Engineer: A phenylalanine stands out among the strands of our target, the copper amine oxidase-like N-terminal domain-containing protein from Paenibacillus. The design is a 63-residue helical minibinder.

Target sequence: MKKFISGCIVGACLMVGTTVYAEQIKQFILTPVTYPIVVDGVEYKDAERPVLNYEGSTYVPLAKLGDITGVDYVWNDQLGRVEINTGKGQFYSEYNGDIPNYASVNGISSGKRIELSDGKTVMYAYDVTDATDGNIQKYVNELEKQGYVYESDTSDDEVSYYSKGDIFVALTVMGYDFNVIISKE

Starting binder: MTQKQKMVRLAKGYRDALRMQRNELQRAKDASTSGEDRADYRDIVAGLDRILSNMQAWIDAAS

The two are predicted to dock like this:
């Protein structure tokens, strides 16, 4: 089980006779840490999935990442990869659509993520003071660079709409929040 | 589907989601005992009502 997580290349040792040499299976020797791990003043213990040491580095089971750091992760089945969601990425995590992250583009704090009740529309709310003309123009430039098209027929003086394929992005101020609202058809 | 047909579908879904959000904020306004909070909710709901009206008009014209 653990050797698949450590990146062992199983197939290389089973290749027969057609290469000058076969690459050996790489193994990593990890041992349980002998020092305490304290998370916000509470000692972390999990006998089934212990914190490990390899050559002076401390390794934490990914399943416990949220418990220890408060940072979430998901397995993206469509792309076959682990995704760790810090809120500071270049793109929002939704829809694999390369939707630029307003916070990243403008170097500001992460927006408040709000899922709407339709189960597929997500709103990222930012303090309206972060919605200067300059910041909005930077974000629009990045949207267009990523292939999003301004929808002039749909847009008005209250909401700017952008689309790319089946992804819809709206920019609007509601009260004291500037919102980046995304959905997929 | 054409791009316009895709935009109509997206706009309808978006309208429905915003209407739900608008109704939740209206309920929060009605339940609030803070005059400042009530005024804030009222302004947000009014903005959403304008957005929803304009979006519905666009949907009707594009359909």
């Amino acid at each position: 089980m653990k050797k698949f997580i450590s990146g062992c290349i199983v197939g290389a040792c089973l290749m027969v006779g057609t290469t000058v040499y076969a690459e050996q299976i790489k193994q990593f020797i990890l041992t349980p840490v002998t020092y305490p791990i304290v998370v916000d003043g509470v000692e972390y213990k999990d006998a089934e999935r212990p914190v490990l040491n390899y050559e002076g580095s401390t390794y934490v089971p990914l399943a416990k990442l949220g418990d220890i750091t408060g940072v979430d992760y998901v397995w993206n089945d469509q792309l076959g990869r682990v995704e760790i969601n810090t809120g500071k990425g270049q793109f929002y995590s939704e829809y694999n659509g390369d939707i630029p992250n307003y916070a990243s583009v403008n170097g500001i704090s992460s927006g408040k993520r709000i899922e709407l009740s339709d189960g597929k529309t997500v709103m990222y709310a930012y303090d309206v003071t972060d919605a200067t003309d300059g910041n909005i123009q930077k974000y629009v430039n990045e949207l267009e660079k990523q292939g999003y098209v301004y929808e002039s027929d749909t847009s008005d003086d209250e909401v700017s709409y952008y689309s790319k394929g089946d992804i819809f992005v709206a920019l609007t101020v509601m009260g004291y929040d500037f919102n980046v609202i995304i959905s997929k058809e | 589907m054409t791009q316009k047909q895709k935009m109509v579908r997206l706009a309808k879904g978006y309208r429905d989601a915003l209407r739900m959000q608008r109704n939740e904020l209206q309920r929060a306004k009605d339940a609030s005992t803070s005059g400042e909070d009530r005024a804030d909710y009222r302004d947000i709901v009014a903005g959403l009502d304008r957005i929803l009206s304009n979006m519905q008009a666009w949907i009707d014209a594009a359909s």

Analyst: That phenylalanine is the target's F168. Every complex here is a computed model, and every binding outcome is a prediction rather than a measurement.

Engineer: What does L10M+I44Q+R50N do to the starting binder?

Analyst: It is predicted to be neutral, so the start remains the incumbent, our best design so far. Position 10 on helix 1 stays hydrophobic, while 44 and 50 on helix 2 become amides. Neither design docks reliably enough to interpret its contacts.

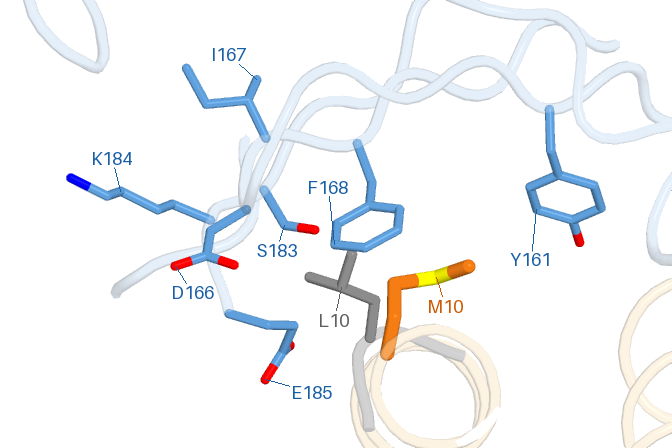
L10M near target Y161, F168 and S183, with the old side chain gray, the new one orange and target residues blue. In every panel, a dashed line is a polar contact in that particular model; a bond that most other predictions lack is treated as absent in the text.

Engineer: And R9P+G13E+D40T?

Analyst: That variant is predicted to be deleterious and is dropped. Proline could disrupt helix 1, but with no dependable pose, contacts cannot explain the result.

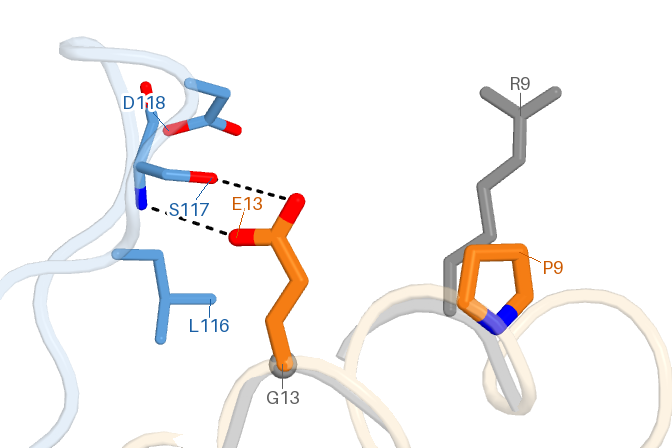
G13E and R9P near target L116, S117 and D118, with the old binder laid onto the new pose.

Engineer: How about L10F+L25Y+L48G?

Analyst: It is predicted to stabilize the complex greatly and becomes the incumbent. The binder now has a defined pose. Its F10 lies against target Y161, F168, V169, A170 and I181 through S183, a largely hydrophobic surface suited to a ring, and reaches E185. Further along helix 1, Y25 hydrogen-bonds to target D177 and the backbone of M174 and Y176. Binder G48 only grazes M174. The aromatics are the likely contributors, though no edit is isolated.

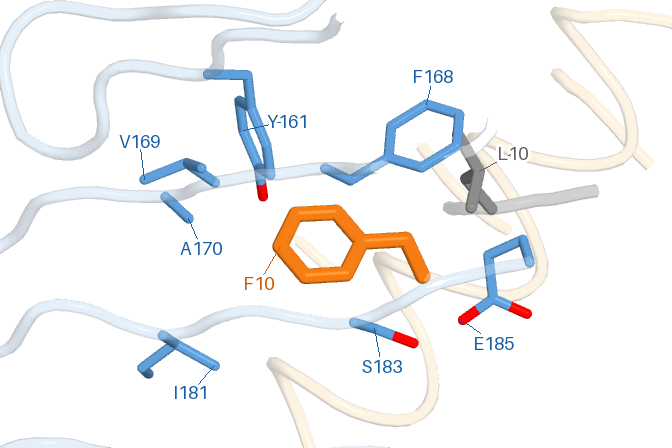
L10F among target Y161, F168, A170 and I181.

Engineer: What happens with G13L+I51K+W58Q on that background?

Analyst: A large destabilization is predicted, so the incumbent stays. Binder L13 meets target D118, which glycine hardly reached. On helix 2, position 51 trades packing on target E158 for hydrogen bonds to T172 and the backbone of E158 and V173, while 58 trades packing on T154 for a hydrogen bond to D156. Binder K6 and F10 also lose contacts. The new polar bonds may not repay the cost of shedding water.

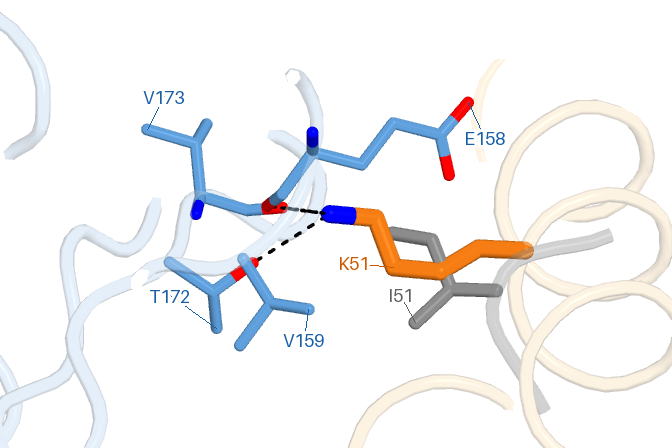
I51K beside target E158, T172 and V173.

Engineer: What about F10R+Y14L+I44Q?

Analyst: It is predicted to be strongly deleterious and is discarded. Binder R10 forms a salt bridge with target E185, but abandons most of the ring's hydrophobic surface and approaches the like-charged K120. Binder L14 gives up target V159 and T172 while gaining Y161, and Q44 loses target M174. Removing the F10 ring is a plausible cause, entangled with the other edits.

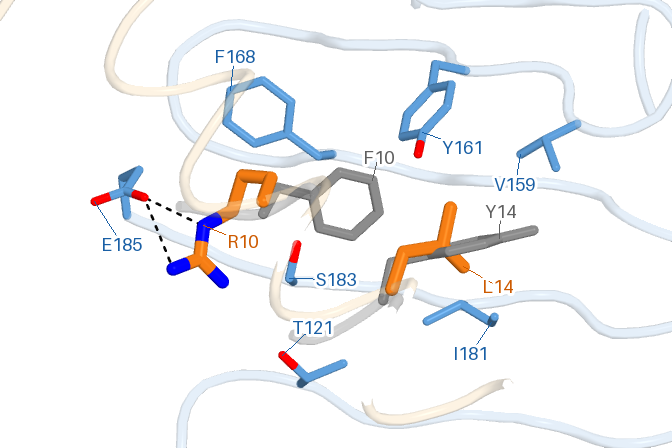
F10R and Y14L with target Y161, F168, I181 and E185.

Engineer: And I44W alone?

Analyst: This edit is predicted to destabilize the complex, so isoleucine stays. From helix 2, I44 rests on target M174, G175 and Y176. Tryptophan keeps the latter pair but loses M174, as does binder R22. Although binder Y25 and I51 gain contacts nearby, the bulky ring seems to fit this turn less well.

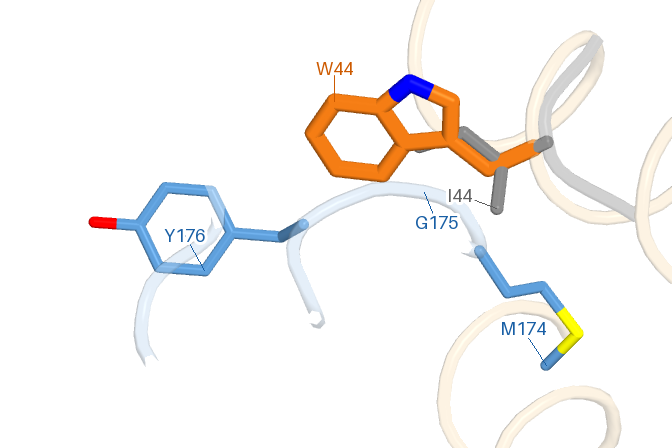
I44W next to target M174, G175 and Y176.

Engineer: How does R9S fare?

Analyst: The prediction is neutral, and R9 is retained. This helix 1 arginine forms a salt bridge with target E185, whereas serine hydrogen-bonds to both E185 and K120. One polar arrangement apparently substitutes for another.

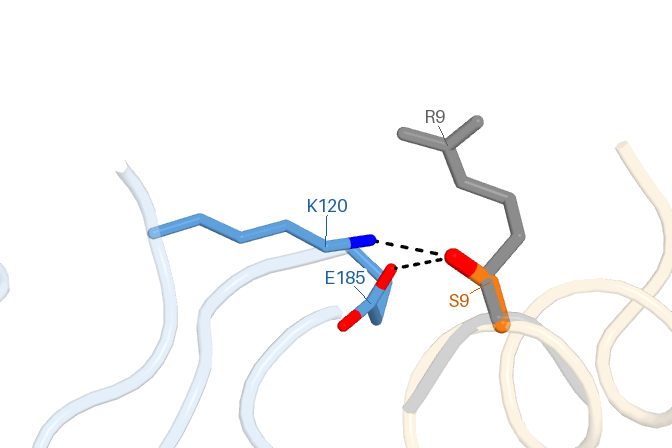
R9S with target K120 and E185.

Engineer: What does D40E do?

Analyst: It is predicted to leave stability unchanged and is not kept. On helix 2, D40 just brushes target Y176. The longer glutamate packs against it and adds a hydrogen bond, perhaps offset by the cost of ordering a flexible side chain.

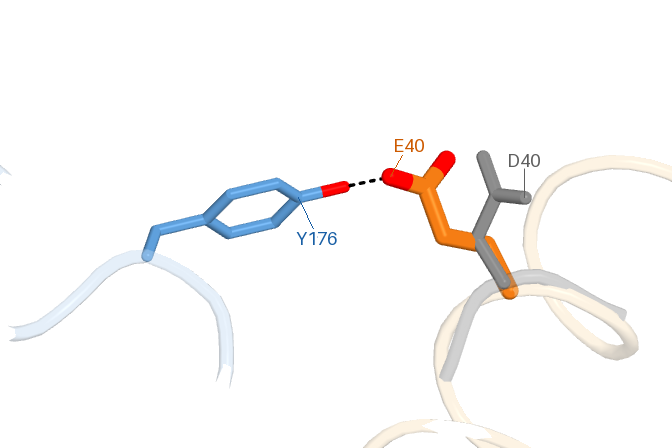
D40E beside target Y176.

Engineer: And Y14V?

Analyst: It is predicted to be beneficial and joins the incumbent. The helix 1 tyrosine touches target V159, A170, T172 and I181. Valine keeps only A170 and I181, while binder A17 gains packing on target M123. A smaller side chain may let the helix settle more comfortably against the strands, even though it touches less itself.

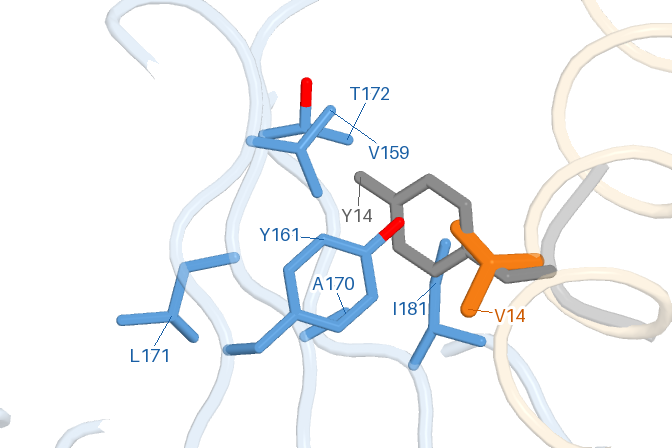
Y14V facing target V159, A170, T172 and I181.

Engineer: With V14 in place, what about Q3K?

Analyst: That is predicted to be neutral, so Q3 stays. Near the start of helix 1, glutamine hydrogen-bonds to the backbone of target G165. Lysine instead pairs with E151, hydrogen-bonds to S163 and leans on F168, apparently an even trade.

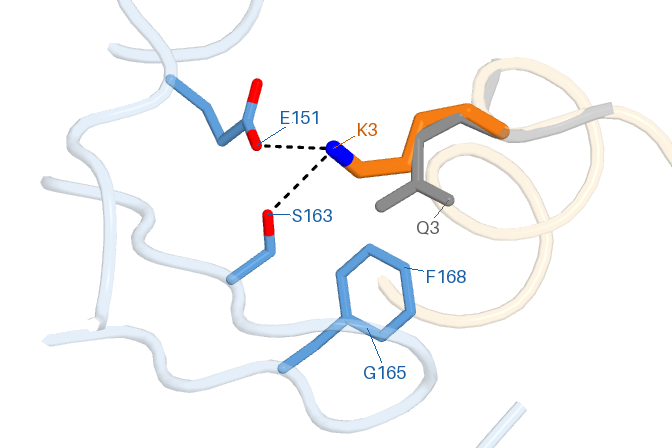
Q3K near target E151, S163, G165 and F168.

Engineer: How does M1F+A11I+A17G compare?

Analyst: No real change in stability is predicted, and the incumbent holds. Binder position 1 has no lasting target contact either way. I11 packs more fully on target Y161 than alanine does, but binder M7 loses that contact, and G17 gives up most of alanine's contact with target L116 and M123. Gains and losses may cancel.

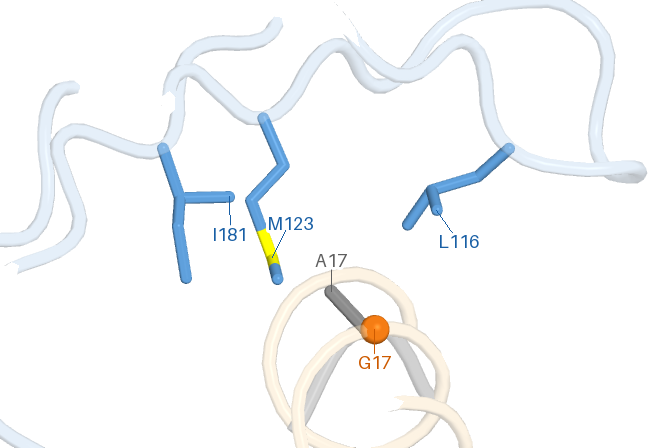
A17G opposite target L116, M123 and I181.

Engineer: What about M55W?

Analyst: It is predicted to be neutral and is set aside. The helix 2 methionine skims target V159 and Y161, whereas tryptophan covers both, plus T154 and D156. Meanwhile binder V14 loses target A170, so the added bulk may cost some fit elsewhere.

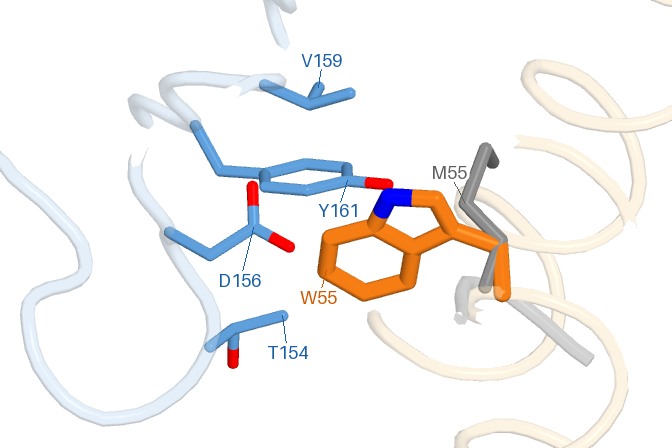
M55W with target T154, D156, V159 and Y161.

Engineer: And R9L?

Analyst: Again the prediction is neutral, leaving R9 in place. Leucine replaces the salt bridge to target E185 with simple packing, but also removes a positive charge near target K120, which may compensate. Binder R50 loses its bridge to target E158 without evident cost.

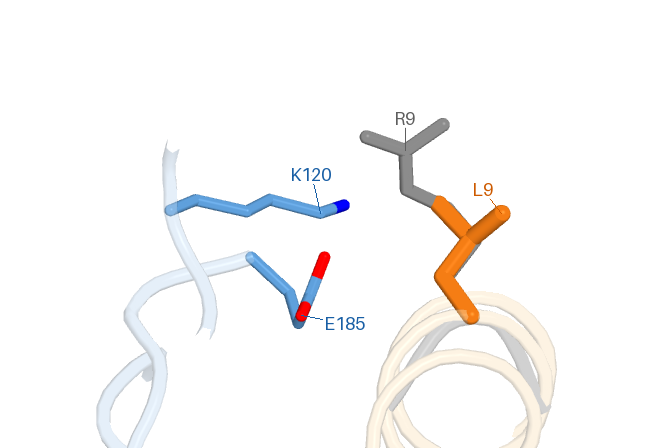
R9L near target K120 and E185.

Engineer: What comes of F10L+A11F+R22M?

Analyst: It is predicted to destabilize the complex severely and is rejected. Binder L10 still touches target F168 but loses Y161, V169, A170, I181 and I182. Binder F11 spreads onto target T154, Y161 and F168, while binder Q3, K6 and M7 lose contacts. Position 22 keeps target M174. Leucine may underfill the ring's site, or F11 may crowd the helix, and this variant cannot separate the two.

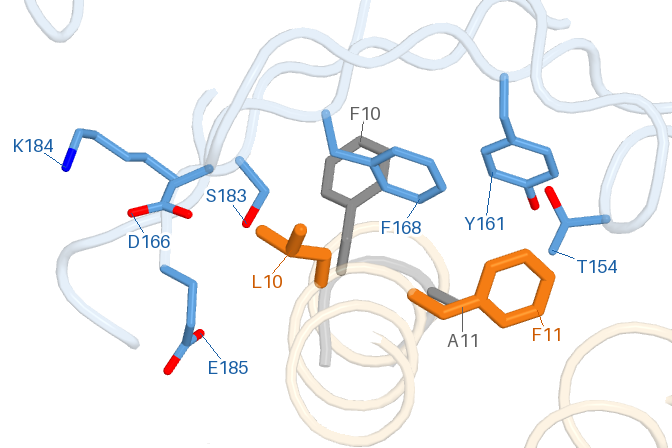
F10L and A11F with target T154, Y161, F168 and S183.

Engineer: What does G48A change?

Analyst: It is predicted to be neutral, so glycine remains. Alanine on helix 2 makes fuller contact with target M174, but binder R22 loses that residue and R50 loses its bridge to target E158. There appears to be room for a methyl group, with no net reward.

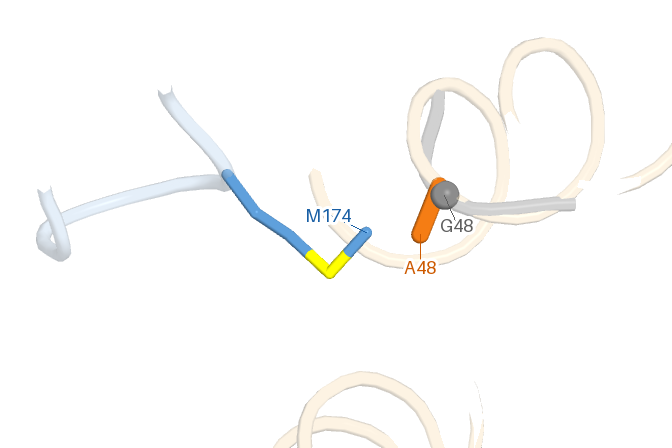
G48A beside target M174.

Engineer: And M55I?

Analyst: Predicted stability is about the same, and M55 stays. Both side chains only graze target V159 and Y161, consistent with a peripheral position.

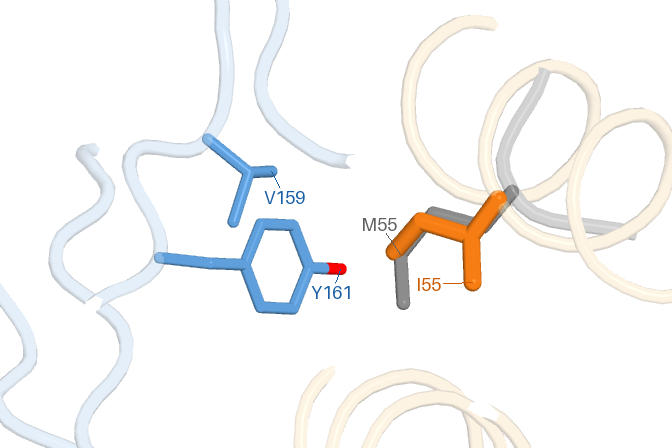
M55I near target V159 and Y161.

Engineer: How about L18Y+I44P+I51M?

Analyst: The variant is predicted to be deleterious and is dropped. On helix 1, Y18 keeps target T172 and M174 and hydrogen-bonds to the V173 backbone, but loses leucine's contact with I181. Binder P44 loses target M174 and Y176, and may distort helix 2. M51 rests on target E158 as isoleucine does. Either of the first two edits could be responsible.

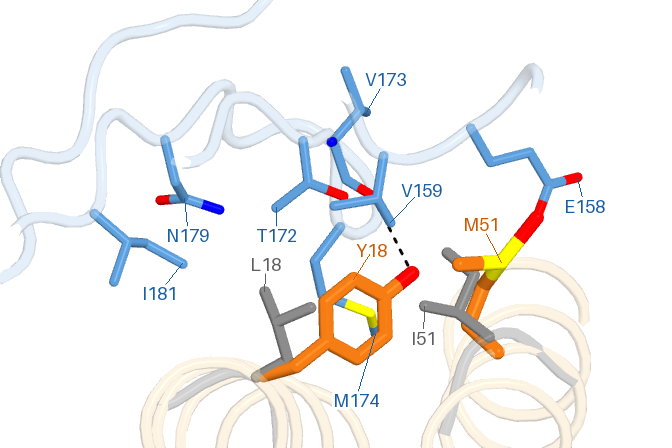
L18Y and I51M among target E158, T172, V173, M174 and I181.

Engineer: And Q21R+E36A+M55I?

Analyst: It is predicted to be neutral, and the incumbent stands. On helix 1, Q21 hydrogen-bonds to target D177 and N179 and touches M123. Arginine exchanges these for a salt bridge with D177 while keeping M174, seemingly a fair swap. Binder position 36 has no steady contact, and 55 remains marginal.

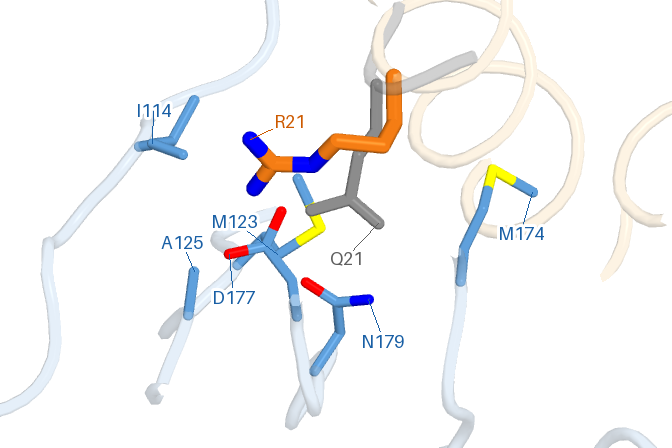
Q21R with target M123, M174, D177 and N179.

Engineer: Which design is best overall?

Analyst: The one carrying L10F+Y14V+L25Y+L48G. It is predicted to form a far more stable complex than the start, with a confidently modelled interface.

Final binder: MTQKQKMVRFAKGVRDALRMQRNEYQRAKDASTSGEDRADYRDIVAGGDRILSNMQAWIDAAS

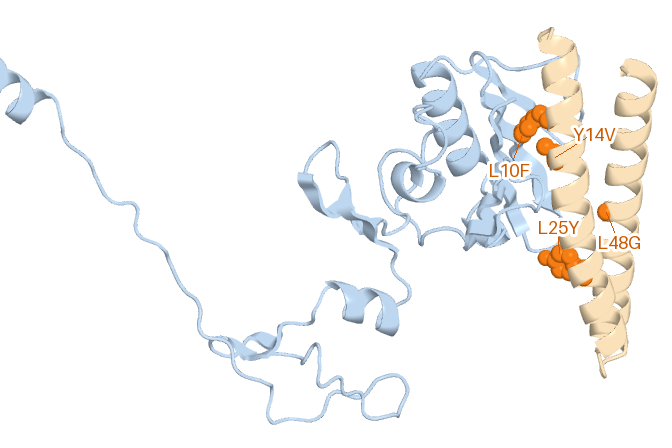
The whole final complex, with the target pale blue, the binder pale orange and side chains that differ from the start as orange spheres.

Engineer: So what does this target want from a binder?

Analyst: The predictions favor a helix lying across its strands with two aromatic anchors. Binder F10 covers the patch around target Y161, F168, A170 and I181, and binder Y25 hydrogen-bonds to the target's M174 to D177 turn. Neither is tested alone, but both variants that remove F10 fare much worse.

Between the anchors, compact valine is preferred to tyrosine at 14, while L18 supplies hydrophobic packing and Q21 a polar partner for target D177. On helix 2, the favored design has isoleucine at 44 against target M174 and a small residue at 48. Binder positions 3, 9, 40 and 55 tolerate the edits tried, and extra contacts there bring no predicted gain.

The predictions argue against tryptophan at 44. Less certainly, since the edits come in groups, they also discourage losing the ring at 10, putting proline in either helix, and replacing the hydrophobic residues at 51 and 58 with polar ones.